# Mutating a nanobody against ribosome assembly cofactor RimP

Target, RimP from Mycoplasmatota (possibly a single domain): MNYKEELKKHFGDMIIDAKLTNEFNQQMLEVTVNVNDLNQVNTWTTLLNEYLESVAWFKDEYGLTVMSKGEKLEYTFDELVDKIGTFIKVKLNKSINKNDTYIGEILEYNPEDILLKWNDHGQFRKIKLSKIDINKIEKYIKF

Starting nanobody: DVQLQASGGGSVQAGGSLRLSCVASQNISDMYGMGWYRQVPGSQRERVALITILNTVYAGSVEGRFTISRDNAKNSIYLQMNNLKPEDSAVYYCRAFLDGEYWGQGTQVTVSS

Structure prediction before any mutation:
């Protein structure tokens, strides 16, 4: 099923991406909409739920997650100077300690590295990640 | 803030027709969606028809009988209701999706057998 194209039939270029994912045995339709404002995410969530109730391919047990384009999901390394104290997801070029991905709070920023506090199987640890080892940096929303 | 004013309700015998109108205080060309909903006392409000950016969706119970449409020049959407049945009796509400969700005041439709 191409969920993005199904949604675009009704909402056109306002739909940037849509995919069905499985997390903890819960299937979630994740939709990214072309708005610049988080306040519009609630409006789009309601609108999409109203539409999805009418389609057979959206099962009652599916969840819906809506994200805005205006929310920056990916950061450059240099932007992190303004993000100290926030949570990020860091993908590495090569695994470190058998992990290619770290999720945690930025404790310190330096021009060539950051210090991240992360949860290692229930224990909080600190890791210094060099700018040259980092592939991708994403905003992480912790509930 | 969007204000919506619904009108066109009334009493009609079964098999008759009515046309509802909803006028918006802002350009409806900017709306992400607009629709008609109805409510019978003691029940939840149900979607009757929804205009999305590119298409329309109808509740199964009204498909083929009701037609939603828009006129951007008049900032209005309409619901043409044909072959009305007693079970179509309800208060009808228009709704808009923009920077928030907005509801119009209801207009009563009563269909007698």
């Amino acid at each position: 099923m191409n969920y993005k194209e199904e949604l675009k039939k009704h909402f056109g270029d306002m739909i940037i991406d849509a995919k069905l994912t499985n997390e903890f045995n819960q299937q979630m339709l994740e939709v990214t909409v072309n708005v610049n404002d988080l306040n519009q995410v609630n409006t789009w969530t309601t609108l999409l739920n109203e539409y999805l109730e009418s389609v057979a391919w959206f099962k009652d047990e599916y969840g819906l997650t809506v994200m805005s384009k205006g929310e920056k999901l990916e950061y450059t390394f240099d932007e992190l100077v303004d993000k100290i104290g926030t949570f990020i997801k860091v993908k590495l070029n090569k695994s470190i300690n058998k992990n290619d991905t770290y999720i945690g709070e930025i404790l310190e920023y330096n021009p060539e590295d950051i210090l991240l506090k992360w949860n290692d199987h229930g224990q909080f640890r600190k890791i210094k990640l060099s700018k040259i080892d980092i592939n991708k940096i994403e905003k992480y929303i912790k509930f | 803030d969007v204000q919506l004013q619904a009108s066109g309700g009334g009493s009609v015998q079964a098999g008759g027709s009515l046309r509802l109108s909803c006028v918006a205080s802002q350009n409806i060309s900017d709306m992400y969606g607009m629709g008609w909903y109805r409510q019978v006392p003691g029940s939840q409000r149900e979607r009757v028809a929804l205009i999305t950016i590119l298409n329309t969706v109808y509740a199964g119970s009204v498909e083929g009988r009701f037609t939603i449409s828009r006129d951007n020049a008049k900032n209005s959407i309409y619901l043409q209701m044909n072959n009305l049945k007693p079970e179509d009796s309800a208060v009808y509400y228009c709704r808009a999706f923009l920077d928030g969700e907005y509801w119009g005041q209801g207009t009563q439709v009563t269909v007698s057998s």

The site comprised a helical patch at target K9, H10 and F11, the loop residue M14, and a helical face running from Q40 to S54. The binder's CDR2 lay against target H10 and F11, its CDR1 reached M14, Q40 and W44, and its CDR3 covered T43, T46 and L47. Binder Y37, R47 and R95 made polar contacts with target E50.

Numbering is sequential along each chain rather than by an antibody scheme, and all mutations were in the binder. Every structure and binding effect described here was computed, not measured.

## 1. I53A and F97N

With I53A and F97N together, predicted binding fell far below that of the starting design, which remained the current lead. Binder I53 had rested against target F11 and M14, with a backbone hydrogen bond to H10, while binder F97 had covered target T43, T46 and L47. The variant could not be placed reliably. Lost hydrophobic surface was a likely cause, but neither mutation could be singled out.

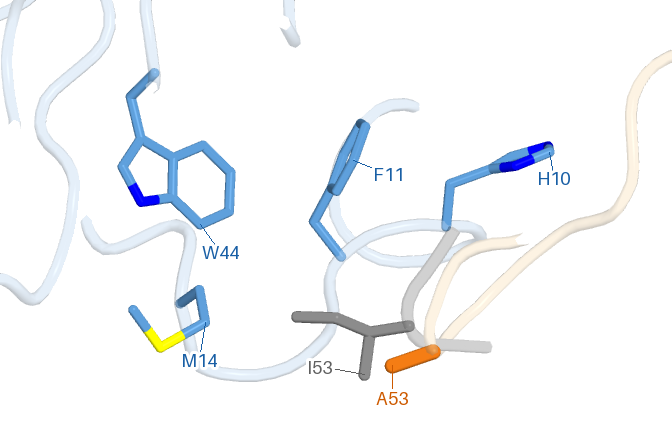
I53A overlaid on the earlier pose, with the old side chain gray, the new one orange and target H10, F11, M14 and W44 blue. These views use one predicted model apiece and draw its polar contacts as dashes; the discussion ignores those that don't recur across predictions.

## 2. T52A and D99H

The design carrying T52A and D99H underperformed the current lead in silico. Binder A52 still touched target H10 and F11 but lacked threonine's hydrogen bonds to H10. Binder H99 gained a backbone hydrogen bond to target T43, which D99 had only grazed. Binder R47 also traded its salt bridge with target E50 for a hydrogen bond to S54. Alanine may have filled its space too poorly, though the pairing left this uncertain.

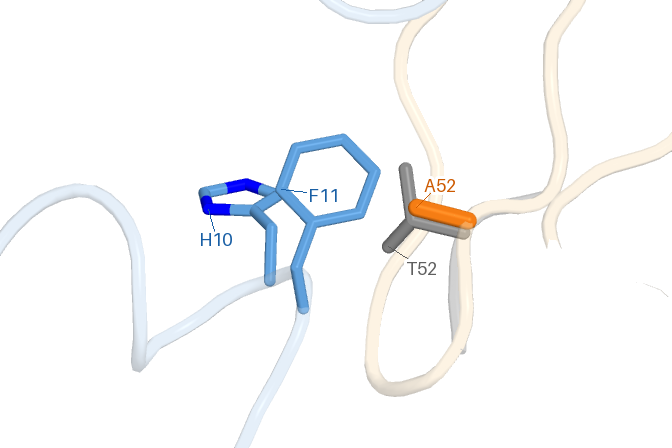
T52A beside target H10 and F11.

## 3. L50V

L50V lowered predicted affinity and was dropped. Binder L50 had leaned on target L47 and Y51, whereas V50 met target V81 in a different binding pose. The shorter, beta-branched valine may have been unable to reach the original hydrophobic patch.

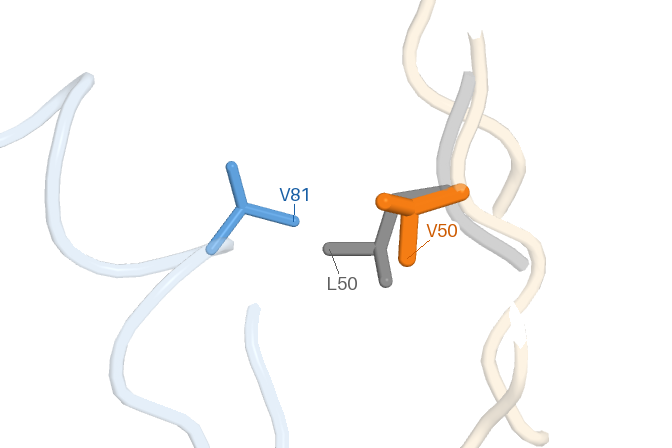
L50V near target V81, with the old binder overlaid on the new pose.

## 4. F97K

F97K was far inferior by the score. The binder's ring had lain across target T43, T46 and L47, and with lysine no dependable pose emerged. Threonine methyl groups and a leucine form a largely nonpolar surface, probably a poor match for a flexible, charged side chain.

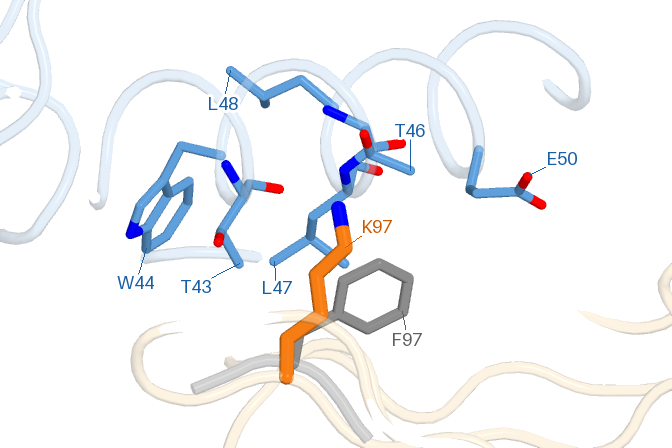
F97K overlaid on the earlier pose, near target T43, T46, L47 and E50.

## 5. T52Q

The modelled interface deteriorated sharply with T52Q. Binder T52 had hydrogen-bonded to target H10 while nestling against H10 and F11, but the variant's placement was uncertain. Glutamine can also form hydrogen bonds, yet its longer reach may have put a polar amide where nonpolar contact was preferred.

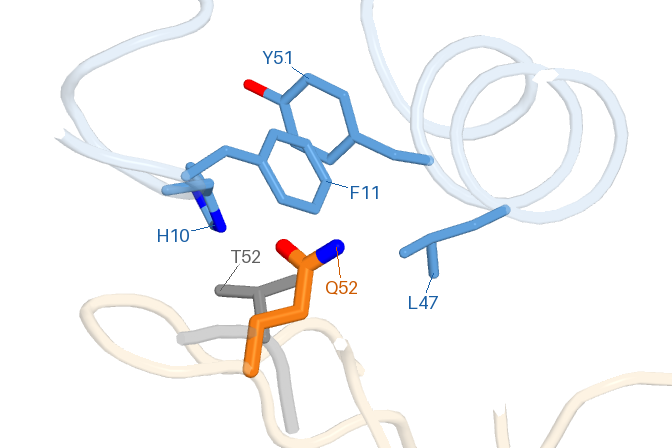
T52Q overlaid on the earlier pose, among target H10, F11, L47 and Y51.

## 6. D99A

D99A left predicted binding essentially unchanged and was not kept. Binder D99 had only brushed target Q40 and T43. A99 made a backbone hydrogen bond to target T43, and binder R47 gained a hydrogen bond to target S54, without net benefit. The aspartate side chain appeared dispensable.

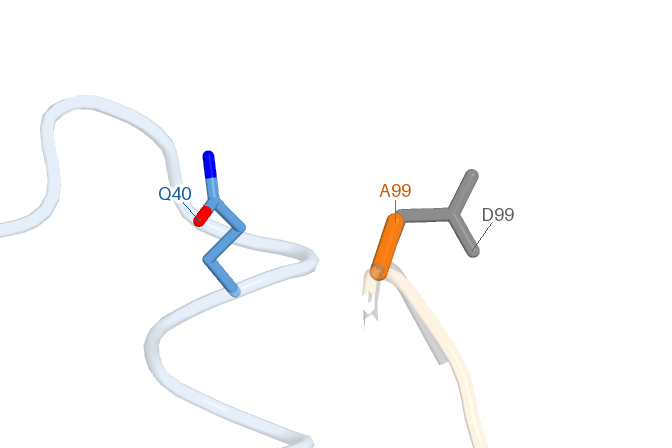
D99A beside target Q40.

## 7. L54A

Predicted affinity was lower with L54A. Binder A54 kept the backbone hydrogen bond and contact with target H10 but no longer reached K9. Binder T52 also lost its packing and a hydrogen bond with target H10. Leucine's bulk therefore seemed to help seat the surrounding loop.

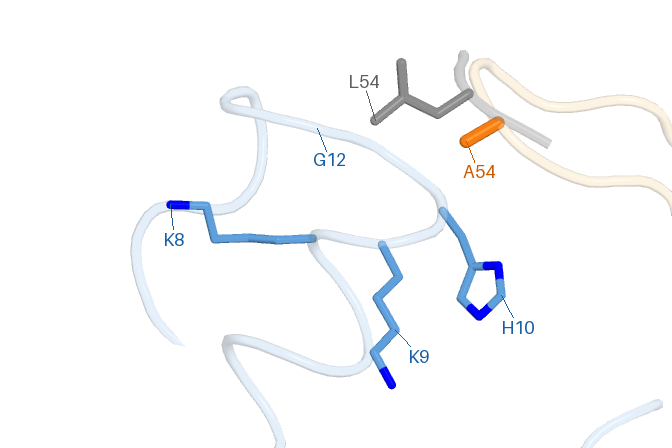
L54A with target K8, K9, H10 and G12.

## 8. L98F and E101V

L98F with E101V outperformed the starting design in silico, and this design became the current lead. Binder E101 had touched and hydrogen-bonded to target T46; valine gave up that bond and lay against both T43 and T46. Binder residue 98 only skimmed target T43, before and after. Nonpolar contact with the threonine methyl groups was a plausible explanation, but neither mutation was tested alone.

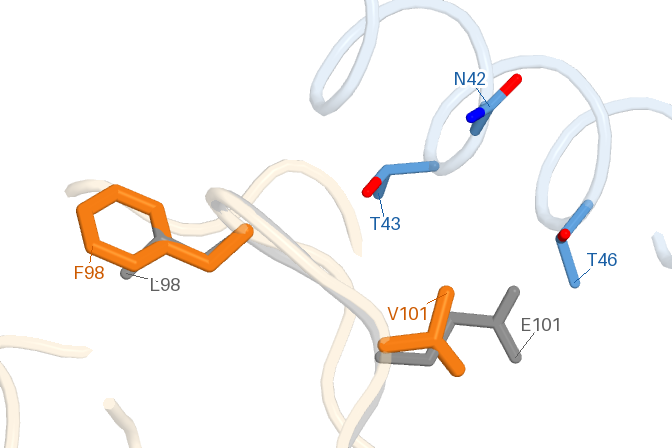
E101V and L98F near target N42, T43 and T46.

## 9. V57I

V57I improved the modelled interface and was carried forward. Binder V57 had contacted target Y51, and isoleucine spanned both Y51 and H10, although binder L50 lost its own contact with target Y51. The extra carbon may have helped by bridging the two helical parts of the site.

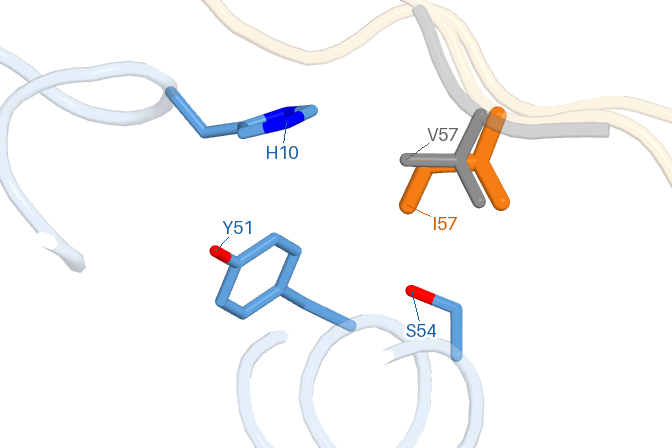
V57I with target H10, Y51 and S54.

## 10. F97L

F97L greatly reduced predicted binding relative to the current lead. Without the binder's ring over target T43, T46 and L47, no reliable pose was found. Since leucine is also hydrophobic, phenylalanine's size or flat shape probably mattered too.

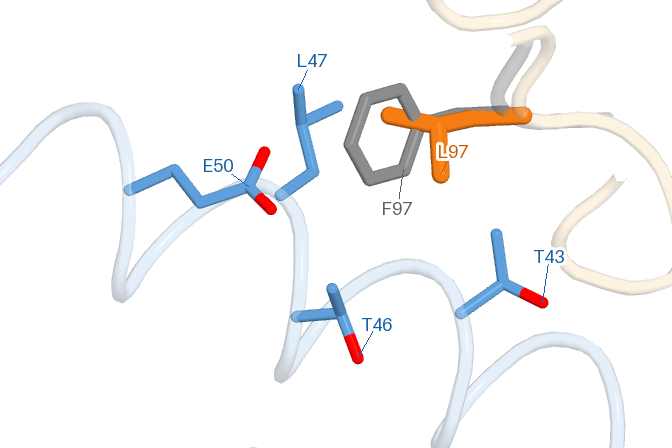
F97L beside target T43, T46, L47 and E50.

## 11. V101L

V101L was inferior by the score, so valine stayed. Both side chains lay against target T43 and T46, and the contacts did not explain the difference. Compact, beta-branched valine may simply have fitted better.

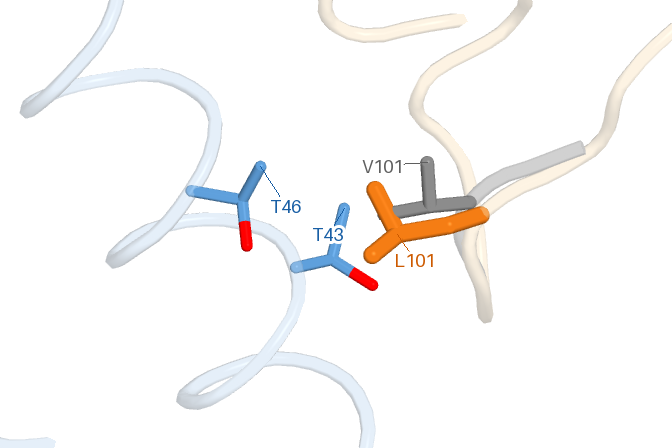
V101L next to target T43 and T46.

## 12. T52L

T52L raised predicted affinity and joined the current lead. Binder L52 kept contact with target H10 and F11 while giving up threonine's hydrogen bonds to H10. Binder N55 gained a hydrogen bond to that histidine, and binder R47 settled against target E50. Binder L50 and I57 lost their packing against target L47 and Y51, respectively.

Taken with the alanine and glutamine designs, this suggested that nonpolar bulk beside the target's rings mattered more than hydrogen bonding from position 52.

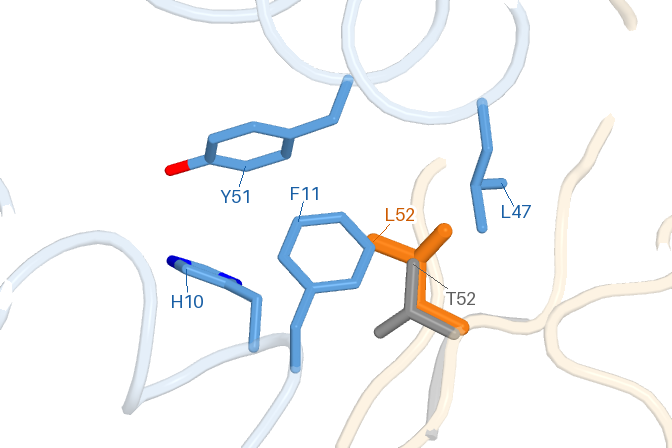
T52L among target H10, F11, L47 and Y51.

## 13. N55G

N55G underperformed the current lead by a wide margin in silico. Binder N55 had both touched and hydrogen-bonded to target H10, and the glycine variant had no well-defined placement. Losing those contacts, loosening CDR2, or both could have been responsible.

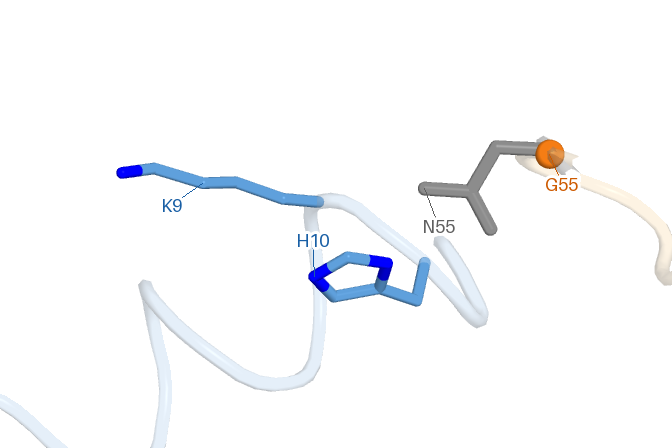
N55G overlaid on the earlier pose, beside target K9 and H10.

## 14. I57V and F97I

Combining I57V and F97I gave much lower predicted affinity. Binder I57 by then only grazed target E50, Y51 and S54, whereas binder F97 still covered target T43, T46 and L47. No trustworthy pose resulted. Earlier replacements at position 97 made the lost ring the likelier cause, though this design did not isolate it.

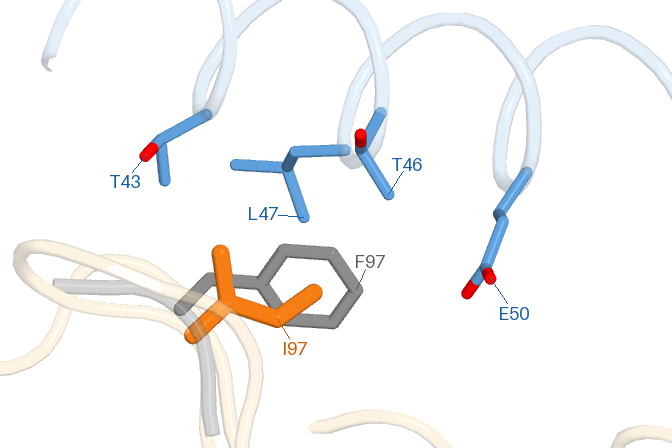
F97I near target T43, T46, L47 and E50.

## 15. Y32F and G100S

Predicted binding was about the same with Y32F and G100S, and neither was retained. Binder F32 preserved tyrosine's contacts with target M14, Q40 and W44, except for the hydrogen bond to Q40. Binder S100 lost glycine's backbone hydrogen bond to target T43 and made only slight contact there. Neither bond seemed essential, unless the mutations offset each other.

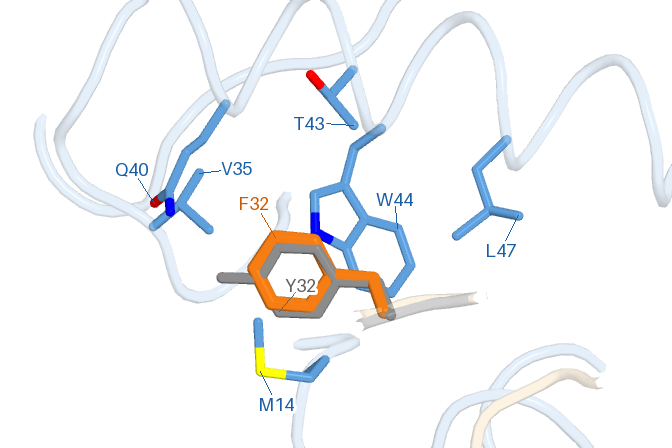
Y32F with target M14, Q40, W44 and L47.

## 16. Y32G

With Y32G, the modelled interface deteriorated. Glycine gave up the ring's contacts with target M14, Q40 and W44 and the hydrogen bond to Q40, scarcely reaching W44 and L47. Binder R47 also lost its packing against target E50. As phenylalanine had been tolerated, the ring probably mattered more than its hydroxyl.

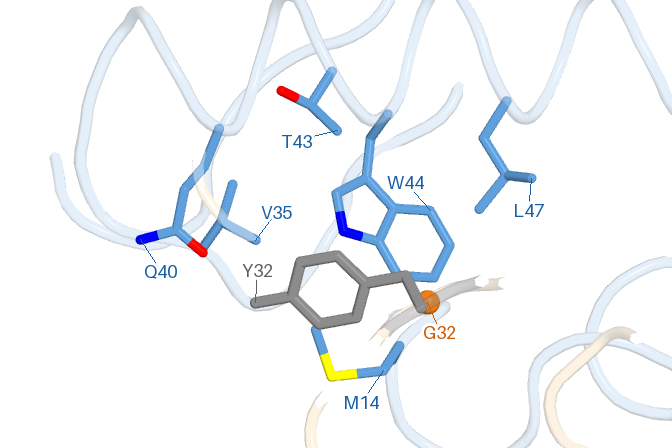
Y32G with target M14, Q40, W44 and L47.

## Final design

Design 12 was the best overall. It carried T52L, V57I, L98F and E101V, far outperformed the starting nanobody in silico, and had a confidently predicted interface.

Final sequence: DVQLQASGGGSVQAGGSLRLSCVASQNISDMYGMGWYRQVPGSQRERVALILILNTIYAGSVEGRFTISRDNAKNSIYLQMNNLKPEDSAVYYCRAFFDGVYWGQGTQVTVSS

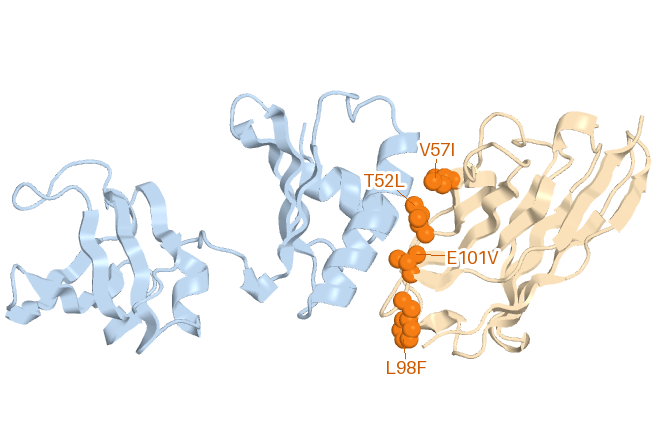
The final complex, with the target pale blue, the binder pale orange and side chains that differ from the start as orange spheres.

## What RimP wants from a binder

Around target H10 and F11, the predictions favored a hydrophobic CDR2, with L52, I53 and L54 supplying bulk while N55 and the backbone of L54 hydrogen-bonded to the histidine. Binder I57 helped when introduced, although its contacts later faded.

Over target T43, T46 and L47, they favored phenylalanine at binder position 97, accompanied by a compact valine at 101. An aromatic ring at binder position 32 suited target M14 and W44. Binder Y37, R47 and R95 provided hydrogen bonds and positive charge around target E50, with R47 also reaching target E53, but these positions were never varied.

The predictions argued against replacing binder F97, placing glutamine at 52 or glycine at 55, enlarging V101 to leucine, or cutting back the bulk at 32, 50 and 54. Overall, they favored well-fitted nonpolar contact over simply adding hydrogen bonds.